Mutating a minibinder against an Olee1-like protein from Malpighiales

Target, the Olee1-like protein: MAKSYLIALCFYSILSYAYADSWMVEGKVYCDSCRVEFETKLTQSLPGATVRLECRERDNGTVTYTVEGISDSKGSYHMEVPGEHEDEICEVKTVKSSREDCGEPFKGNVRARILLTKNVGVLGRRRFANPLGFMTKKPHTECNKVLEDMGFLPSEVEL

Starting minibinder, 63 residues: QQLEKKKKYRFYFKKNGKKYQKERIFYDGYNPESILDNLKELFKDYPDYKFFDSVEFIEDVYQ

Predicted structure:
């Protein structure tokens, strides 16, 4: 009786630990075929890319947590982050591309800040990071036309 | 329900000596000067188009 109770109590404690609060950090990785550091209709999902979440103390920059994820067949990643991180700066960054032809890191948009706190008006513990990516060595030949269609250039005027 | 915070920017560019502008909305945390530099590089071989002159922040938007 007492031994069975102690074994059940230990097992219950293990189950309680397995249900500990965790954040789910999600995002997408893409191949930037126009080298513009944002998505266009010529971007491609980038499966098999490695990303890293790092959380750091706000005052001294000490790393408190790190985890890596790999993007799935749709270019999406899902990283479980245990614990409370609301007083920390957490960022997702790209680490390694899965494609040799699309492996150049971004220069300006290399990190996505993510808020691991309940104080942002988002229900639940799923948090979505801004899209991140890698660039091709050369722009796709259609990039100028695509950017015209997005309004970054005047369309060829027929006036 | 809370809307996602984004930022509106105004890009200034020239074509054939005339000045144009276009507003664009990007995710919060995007670097607009880096985007401008990348656009300049993309069009560097088009000398008739000194397109991407400057960028300025306009306002926060919620979508």
């Amino acid at each position: 009786m007492a031994k069975s109770y102690l074994i059940a109590l230990c097992f219950y404690s293990i189950l309680s630990y397995a249900y500990a609060d965790s954040w789910m950090v999600e995002g997408k990785v893409y191949c930037d075929s126009c080298r513009v550091e944002f998505e266009t209709k010529l971007t491609q999902s980038l499966p098999g890319a490695t990303v890293r979440l790092e959380c750091r103390e706000r005052d001294n920059g000490t790393v408190t947590y790190t985890v890596e994820g790999i993007s799935d067949s749709k270019g999406s990643y899902h990283m479980e982050v245990p614990g409370e991180h609301e007083d920390e700066i957490c960022e997702v960054k790209t680490v390694k591309s899965s494609r040799e032809d699309c492996g150049e890191p971004f220069k300006g948009n290399v990190r996505a800040r993510i808020l691991l706190t309940k104080n942002v008006g988002v229900l639940g513990r799923r948090r979505f990071a801004n899209p991140l990516g890698f660039m091709t060595k050369k722009p796709h030949t259609e990039c100028n036309k695509v950017l015209e269609d997005m309004g970054f250039l005047p369309s060829e005027v027929e006036l | 329900q809370q809307l996602e915070k984004k930022k509106k920017y105004r890009f200034y560019f020239k074509k054939n000596g005339k000045k144009y502008q276009k507003e664009r909305i990007f995710y919060d945390g995007y670097n607009p000067e880096s985007i401008l530099d990348n656009l300049k590089e993309l069009f560097k071989d088009y000398p008739d188009y000194k397109f991407f002159d400057s960028v300025e922040f306009i306002e926060d938007v919620y979508q």

The site combined an aromatic target loop residue, F38, with a hydrophobic stretch comprising target L147, F152, L153 and P154. Polar target residues, including E37, N109, N130, N144 and E148, lay alongside. The binder met this surface mainly with its second strand, its helix and the adjoining loops. All structures were computed, so every effect on binding described here is a prediction rather than a measurement. Each mutant was compared with the parent sequence, meaning the best design up to that point.

As for Y46->R, the binder ended up with better predicted binding. In the loop after the binder's helix, Y46 had rested against target N144 and hydrogen-bonded to it. The arginine instead formed a salt bridge with target E148, and binder K15 gained hydrogen bonds to the backbone of target P154 and S155. A long, positive side chain probably suited the nearby carboxylate. R46 was carried forward.

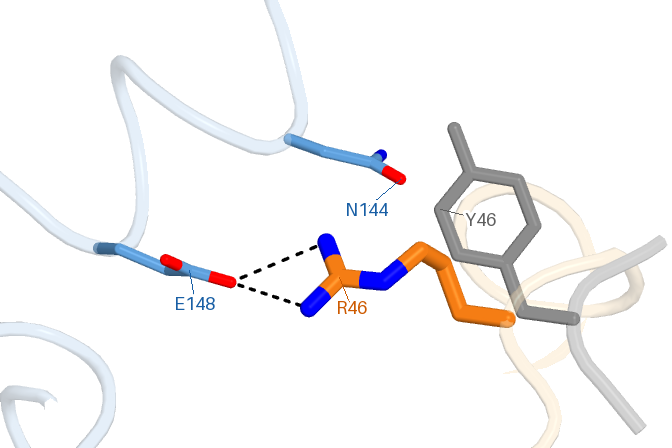
Binder Y46->R beside target N144 and E148, with the old side chain in gray, the new one in orange and target residues in blue. Only one of the repeated predictions is pictured each time, with dashes for its possible hydrogen bonds; only those that persist from model to model count as bonds in the text.

The model said Y27->R weakened the interface with the target. On the binder's second strand, Y27 had lain against target N130 and P131, whereas the arginine touched only N130. Aromatic rings often stack well on proline, and losing that pairing was a plausible cost. Y27 stayed.

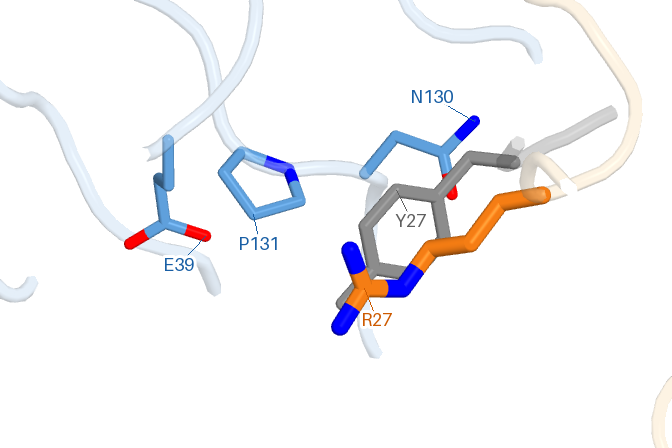
Binder Y27->R with target E39, N130 and P131.

Swapped into the parent sequence, L42->Y severely impaired predicted binding. This leucine in the binder's helix had fitted against target P139, C143 and L147. Tyrosine kept those neighbours and hydrogen-bonded to target N144, but binder F13 lost contact with target L153, and binder K15 and Y20 lost interactions with target P154. The larger ring may have shifted the binder enough to loosen that patch. Leucine was retained.

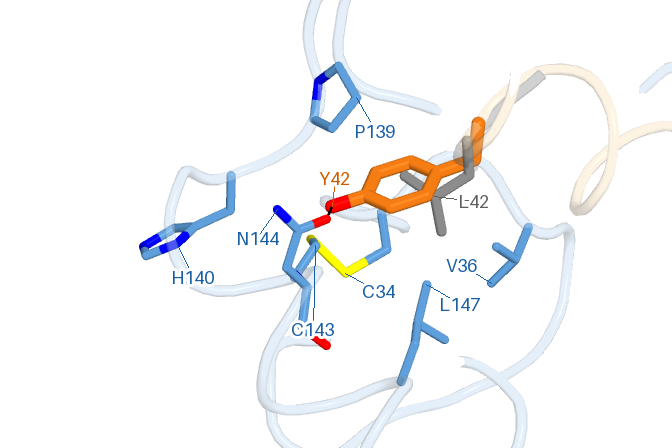
Binder L42->Y among target residues including P139, C143, N144 and L147.

All told, the Y27->Q mutant was predicted to bind the target more weakly, and it was dropped. Like arginine, glutamine kept the contact with target N130 and gave up the one with P131. Since a neutral side chain also fared worse, positive charge alone seemed an unlikely explanation for the earlier result.

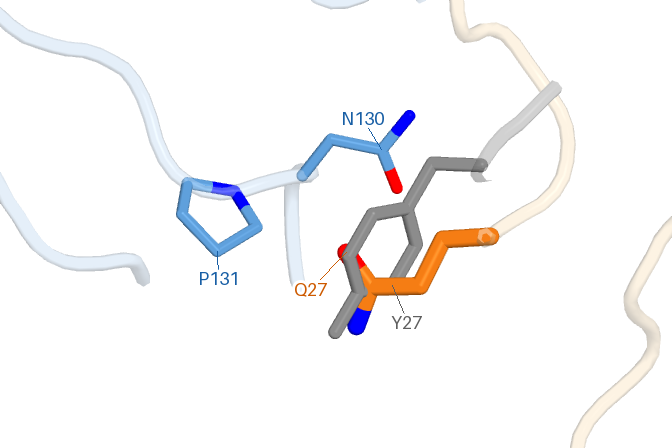
Binder Y27->Q with target N130 and P131.

As for Y27->D, the binder came out binding worse in the model. Aspartate also reached target N130 but not P131. Positive, neutral and negative replacements had now all lost the same contact, which suggested that the tyrosine's broad ring mattered more than charge. The parent sequence kept Y27.

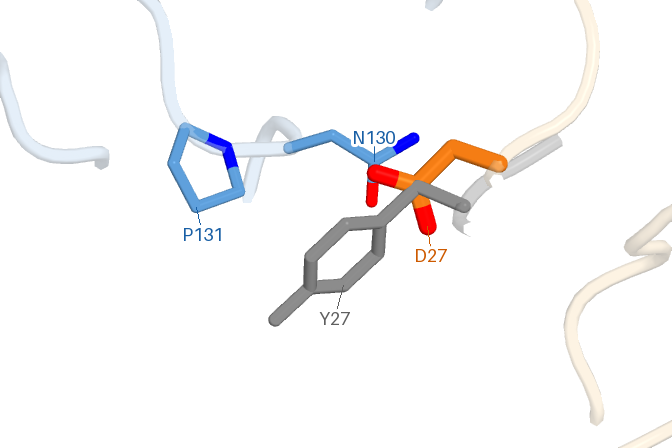
Binder Y27->D with target N130 and P131.

The model indicated that F43->Y weakened the interface. From the binder's helix, F43 had pressed against target N144, L147 and L153. Tyrosine preserved these contacts and added a hydrogen bond to N144, but binder K15 lost its bonds to the target backbone and binder Y49 parted from target L153. Accommodating a hydroxyl in this largely hydrophobic spot may have cost more than the new bond returned. The mutation was not kept.

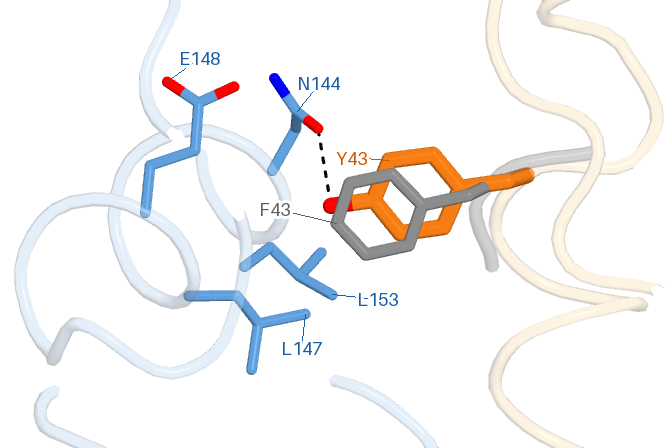
Binder F43->Y with target N144, L147, E148 and L153.

Introduced into the parent sequence, Y30->F sharply reduced computed binding and was discarded. Binder Y30, in the loop before the helix, had lain against target F38 and N109 and hydrogen-bonded to the backbone of target P131. Phenylalanine kept the ring contacts but had no hydroxyl for that bond, and hydrogen bonds from binder K15 and Y49 disappeared too. The hydroxyl probably helped hold the loop in place on the target.

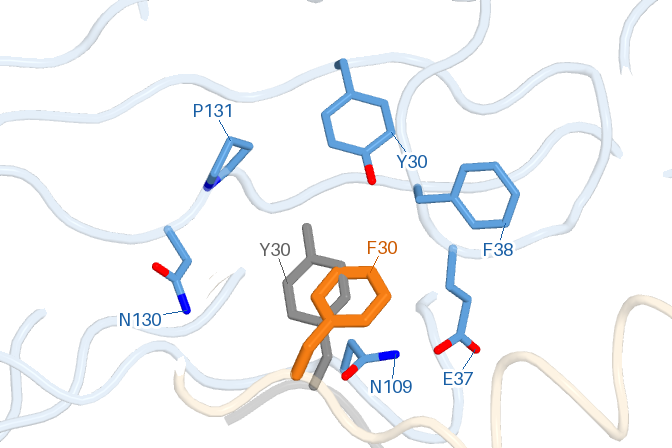
Binder Y30->F among target residues including F38, N109 and P131.

Overall, the G29->N mutant was predicted to bind the target more strongly. The glycine, in the same binder loop, had only grazed target N109. Asparagine hydrogen-bonded to target N109, N130 and the backbone of R111, and nestled against A112 and N130. Its amide, both a donor and an acceptor, appeared to fill a polar niche that glycine had left empty. Next door, binder Y30 now hydrogen-bonded to target E39. N29 joined R46 in the parent sequence.

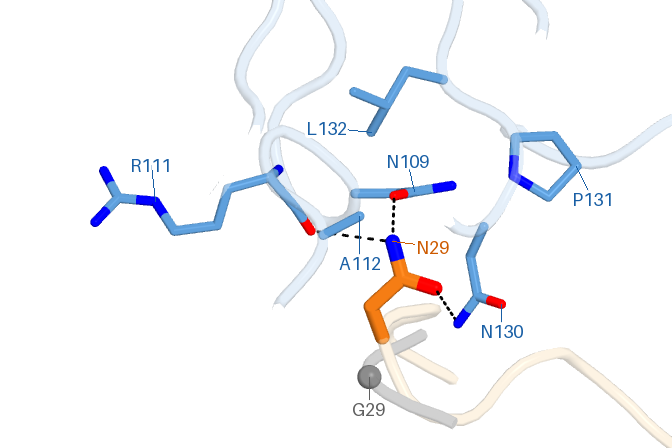
Binder G29->N among target residues including N109, R111, A112 and N130.

As for Y30->F, repeated with N29 present, the binder again ended up with worse predicted binding, though by a smaller margin. The ring still met target F38 and N109, but the hydrogen bond to target E39 was gone. The hydroxyl thus seemed useful in both backgrounds, even with different partners, and tyrosine stayed.

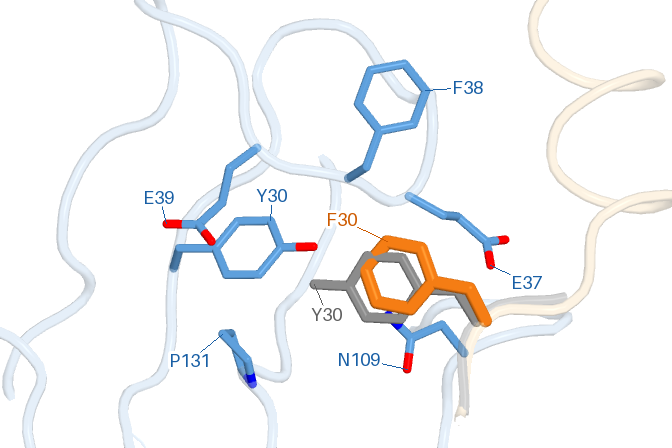
Binder Y30->F among target residues including F38, E39 and N109.

According to the model, F51->K left the interface about as strong as before. On the binder's third strand, F51 had touched target L153, while lysine found no lasting partner. New contacts from binder L39 to target L147 and from binder F52 to target F152 may have compensated, or the ring may simply have contributed little. The parent sequence was unchanged.

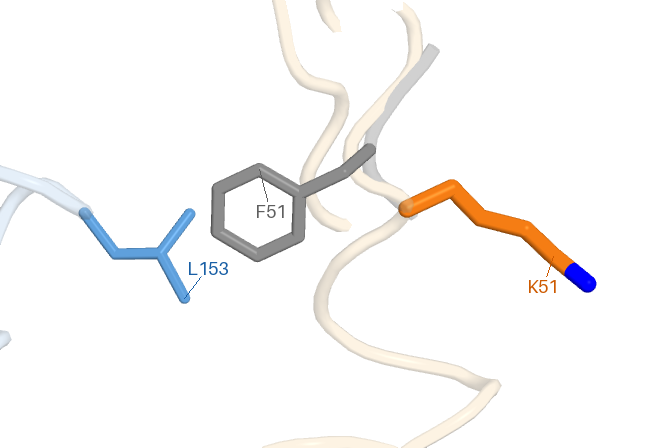
Binder F51->K with target L153.

Placed in the parent sequence, N38->W greatly impaired predicted binding. In the binder's helix, N38 had sat against target R35 and V36 and hydrogen-bonded to E37. The mutant could not be positioned reliably on the target, so its contacts offered no explanation. A bulky indole may not have fitted where the small amide had. N38 was retained.

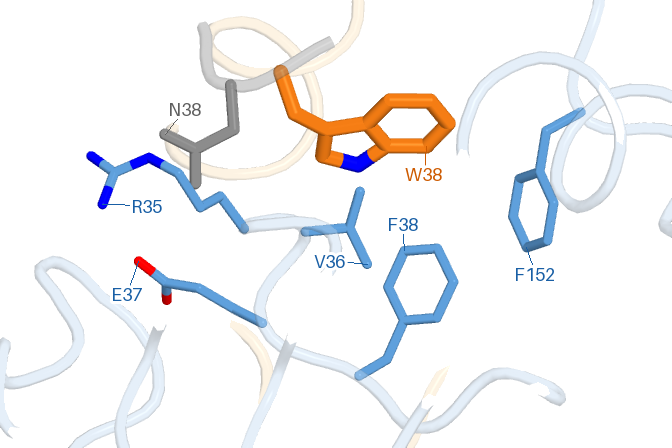
Binder N38->W with target R35, V36, E37, F38 and F152.

On balance, the Y49->F mutant bound more weakly in the model and was set aside. Y49, on the binder's third strand, had hydrogen-bonded to target E148 and leaned on L153. Phenylalanine kept only the L153 contact. Hydrogen bonds from binder N29 to target N109 and from binder Y30 to target E39 also lapsed, so the cost may not have been purely local.

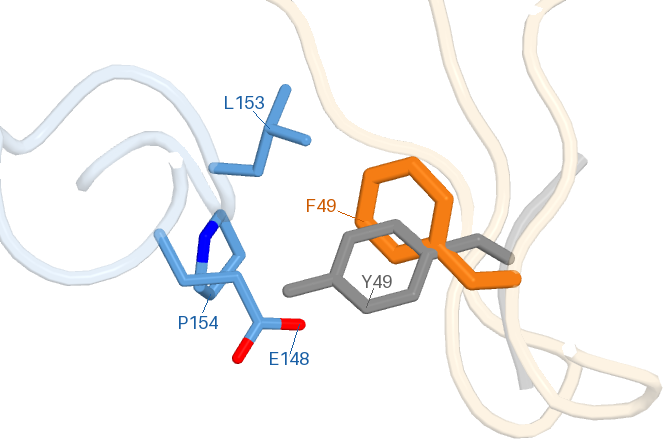
Binder Y49->F with target E148, L153 and P154.

As for L39->N, predicted binding ended up far worse. This leucine in the binder's helix had rested on target F152, whereas asparagine made no consistent contact. The binder settled differently, and its N29 lost interactions with target N109, A112 and N130. A hydrophobic side chain here seemed to help seat the whole binder, and L39 was kept.

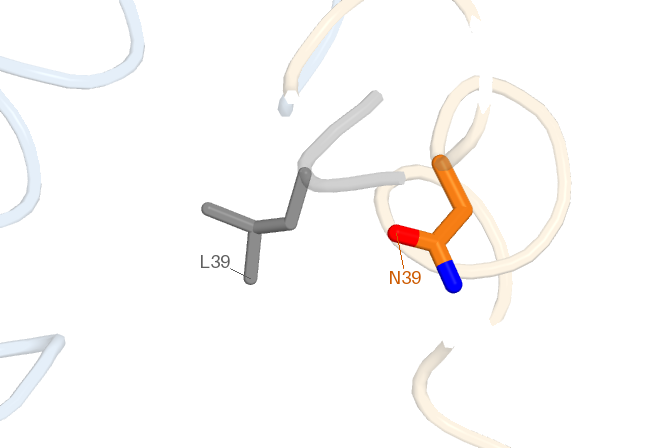
Binder L39->N, with the old binder overlaid on the new pose and no target residue near enough to draw.

The model said Y49->N left the strength of the interface roughly unchanged. Asparagine lost the tyrosine's contacts with both target E148 and L153, but neighbouring binder K50 formed a salt bridge with E148, and binder R24 and L39 gained contacts. The phenylalanine mutant had gained no such substitute partner for E148, which might explain why the more conservative mutation fared worse. With no clear gain, Y49 remained.

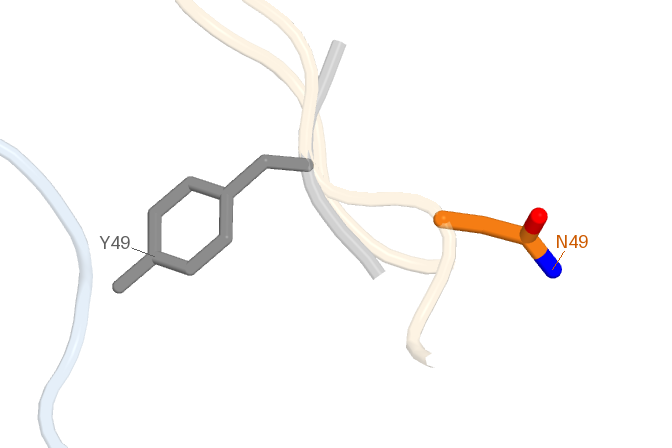
Binder Y49->N, with the old binder superimposed on the new pose and no target residue close enough to show.

Swapped into the parent sequence, F51->V did not appreciably alter predicted binding. Valine still touched target L153, and binder F52 again picked up target F152. Together with the lysine result, this suggested that binder position 51 did not need a ring. The mutation was not adopted.

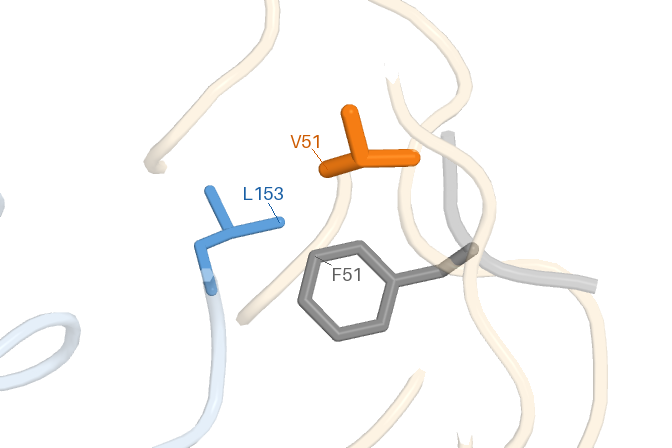
Binder F51->V with target L153.

All told, the L39->E mutant was predicted to bind far more weakly and was rejected. The glutamate lost the leucine's contact with target F152, and binder N29 came away from target A112 and N130. Neutral and charged polar replacements had both been very costly, consistent with a need for hydrophobic packing at this position.

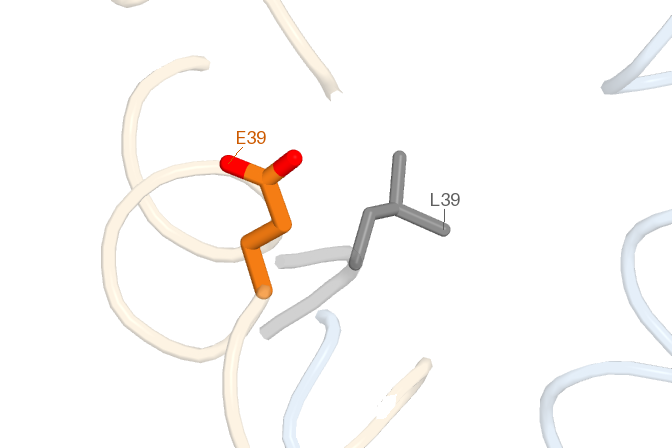
Binder L39->E, with the old binder laid over the new pose and no target residue within drawing range.

The best design carried Y46->R and G29->N. Its predicted binding was far better than that of the starting design, and its interface was modelled with confidence.

Final sequence: QQLEKKKKYRFYFKKNGKKYQKERIFYDNYNPESILDNLKELFKDRPDYKFFDSVEFIEDVYQ

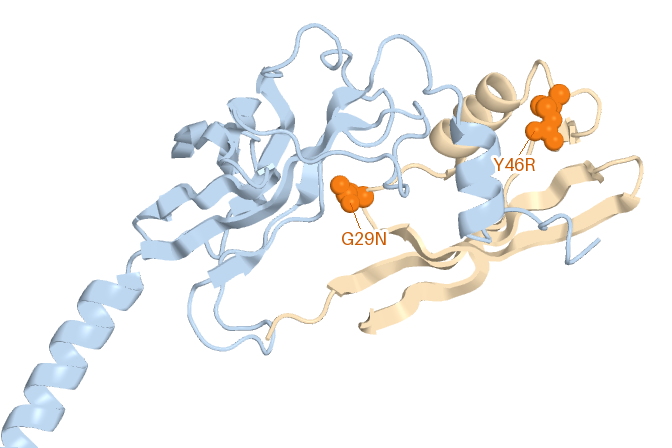
The whole final complex, with the target in pale blue, the binder in pale orange and the mutated binder side chains N29 and R46 as orange spheres.

The predictions favored a hydrophobic centre flanked by well-placed polar groups. On the binder's helix, that meant leucine at 39 against target F152, leucine at 42 against target P139 and C143, and phenylalanine at 43 against target L147 and L153. Binder F26 and I35 covered target F38, though neither was mutated. Around this centre, the preferred binder residues were an aromatic ring at 27 for target P131, asparagine at 29 for the niche by target N109 and N130, tyrosine with its hydroxyl at 30, the compact asparagine at 38 for target E37, and arginine at 46 for target E148. Binder position 51 was tolerant, and position 49 accepted asparagine but not phenylalanine. The binder mutations that the predictions argued against were polar residues at 39, bulky rings at 38 or 42, an added hydroxyl at 43, non-aromatic polar residues at 27, and loss of the hydroxyl at 30.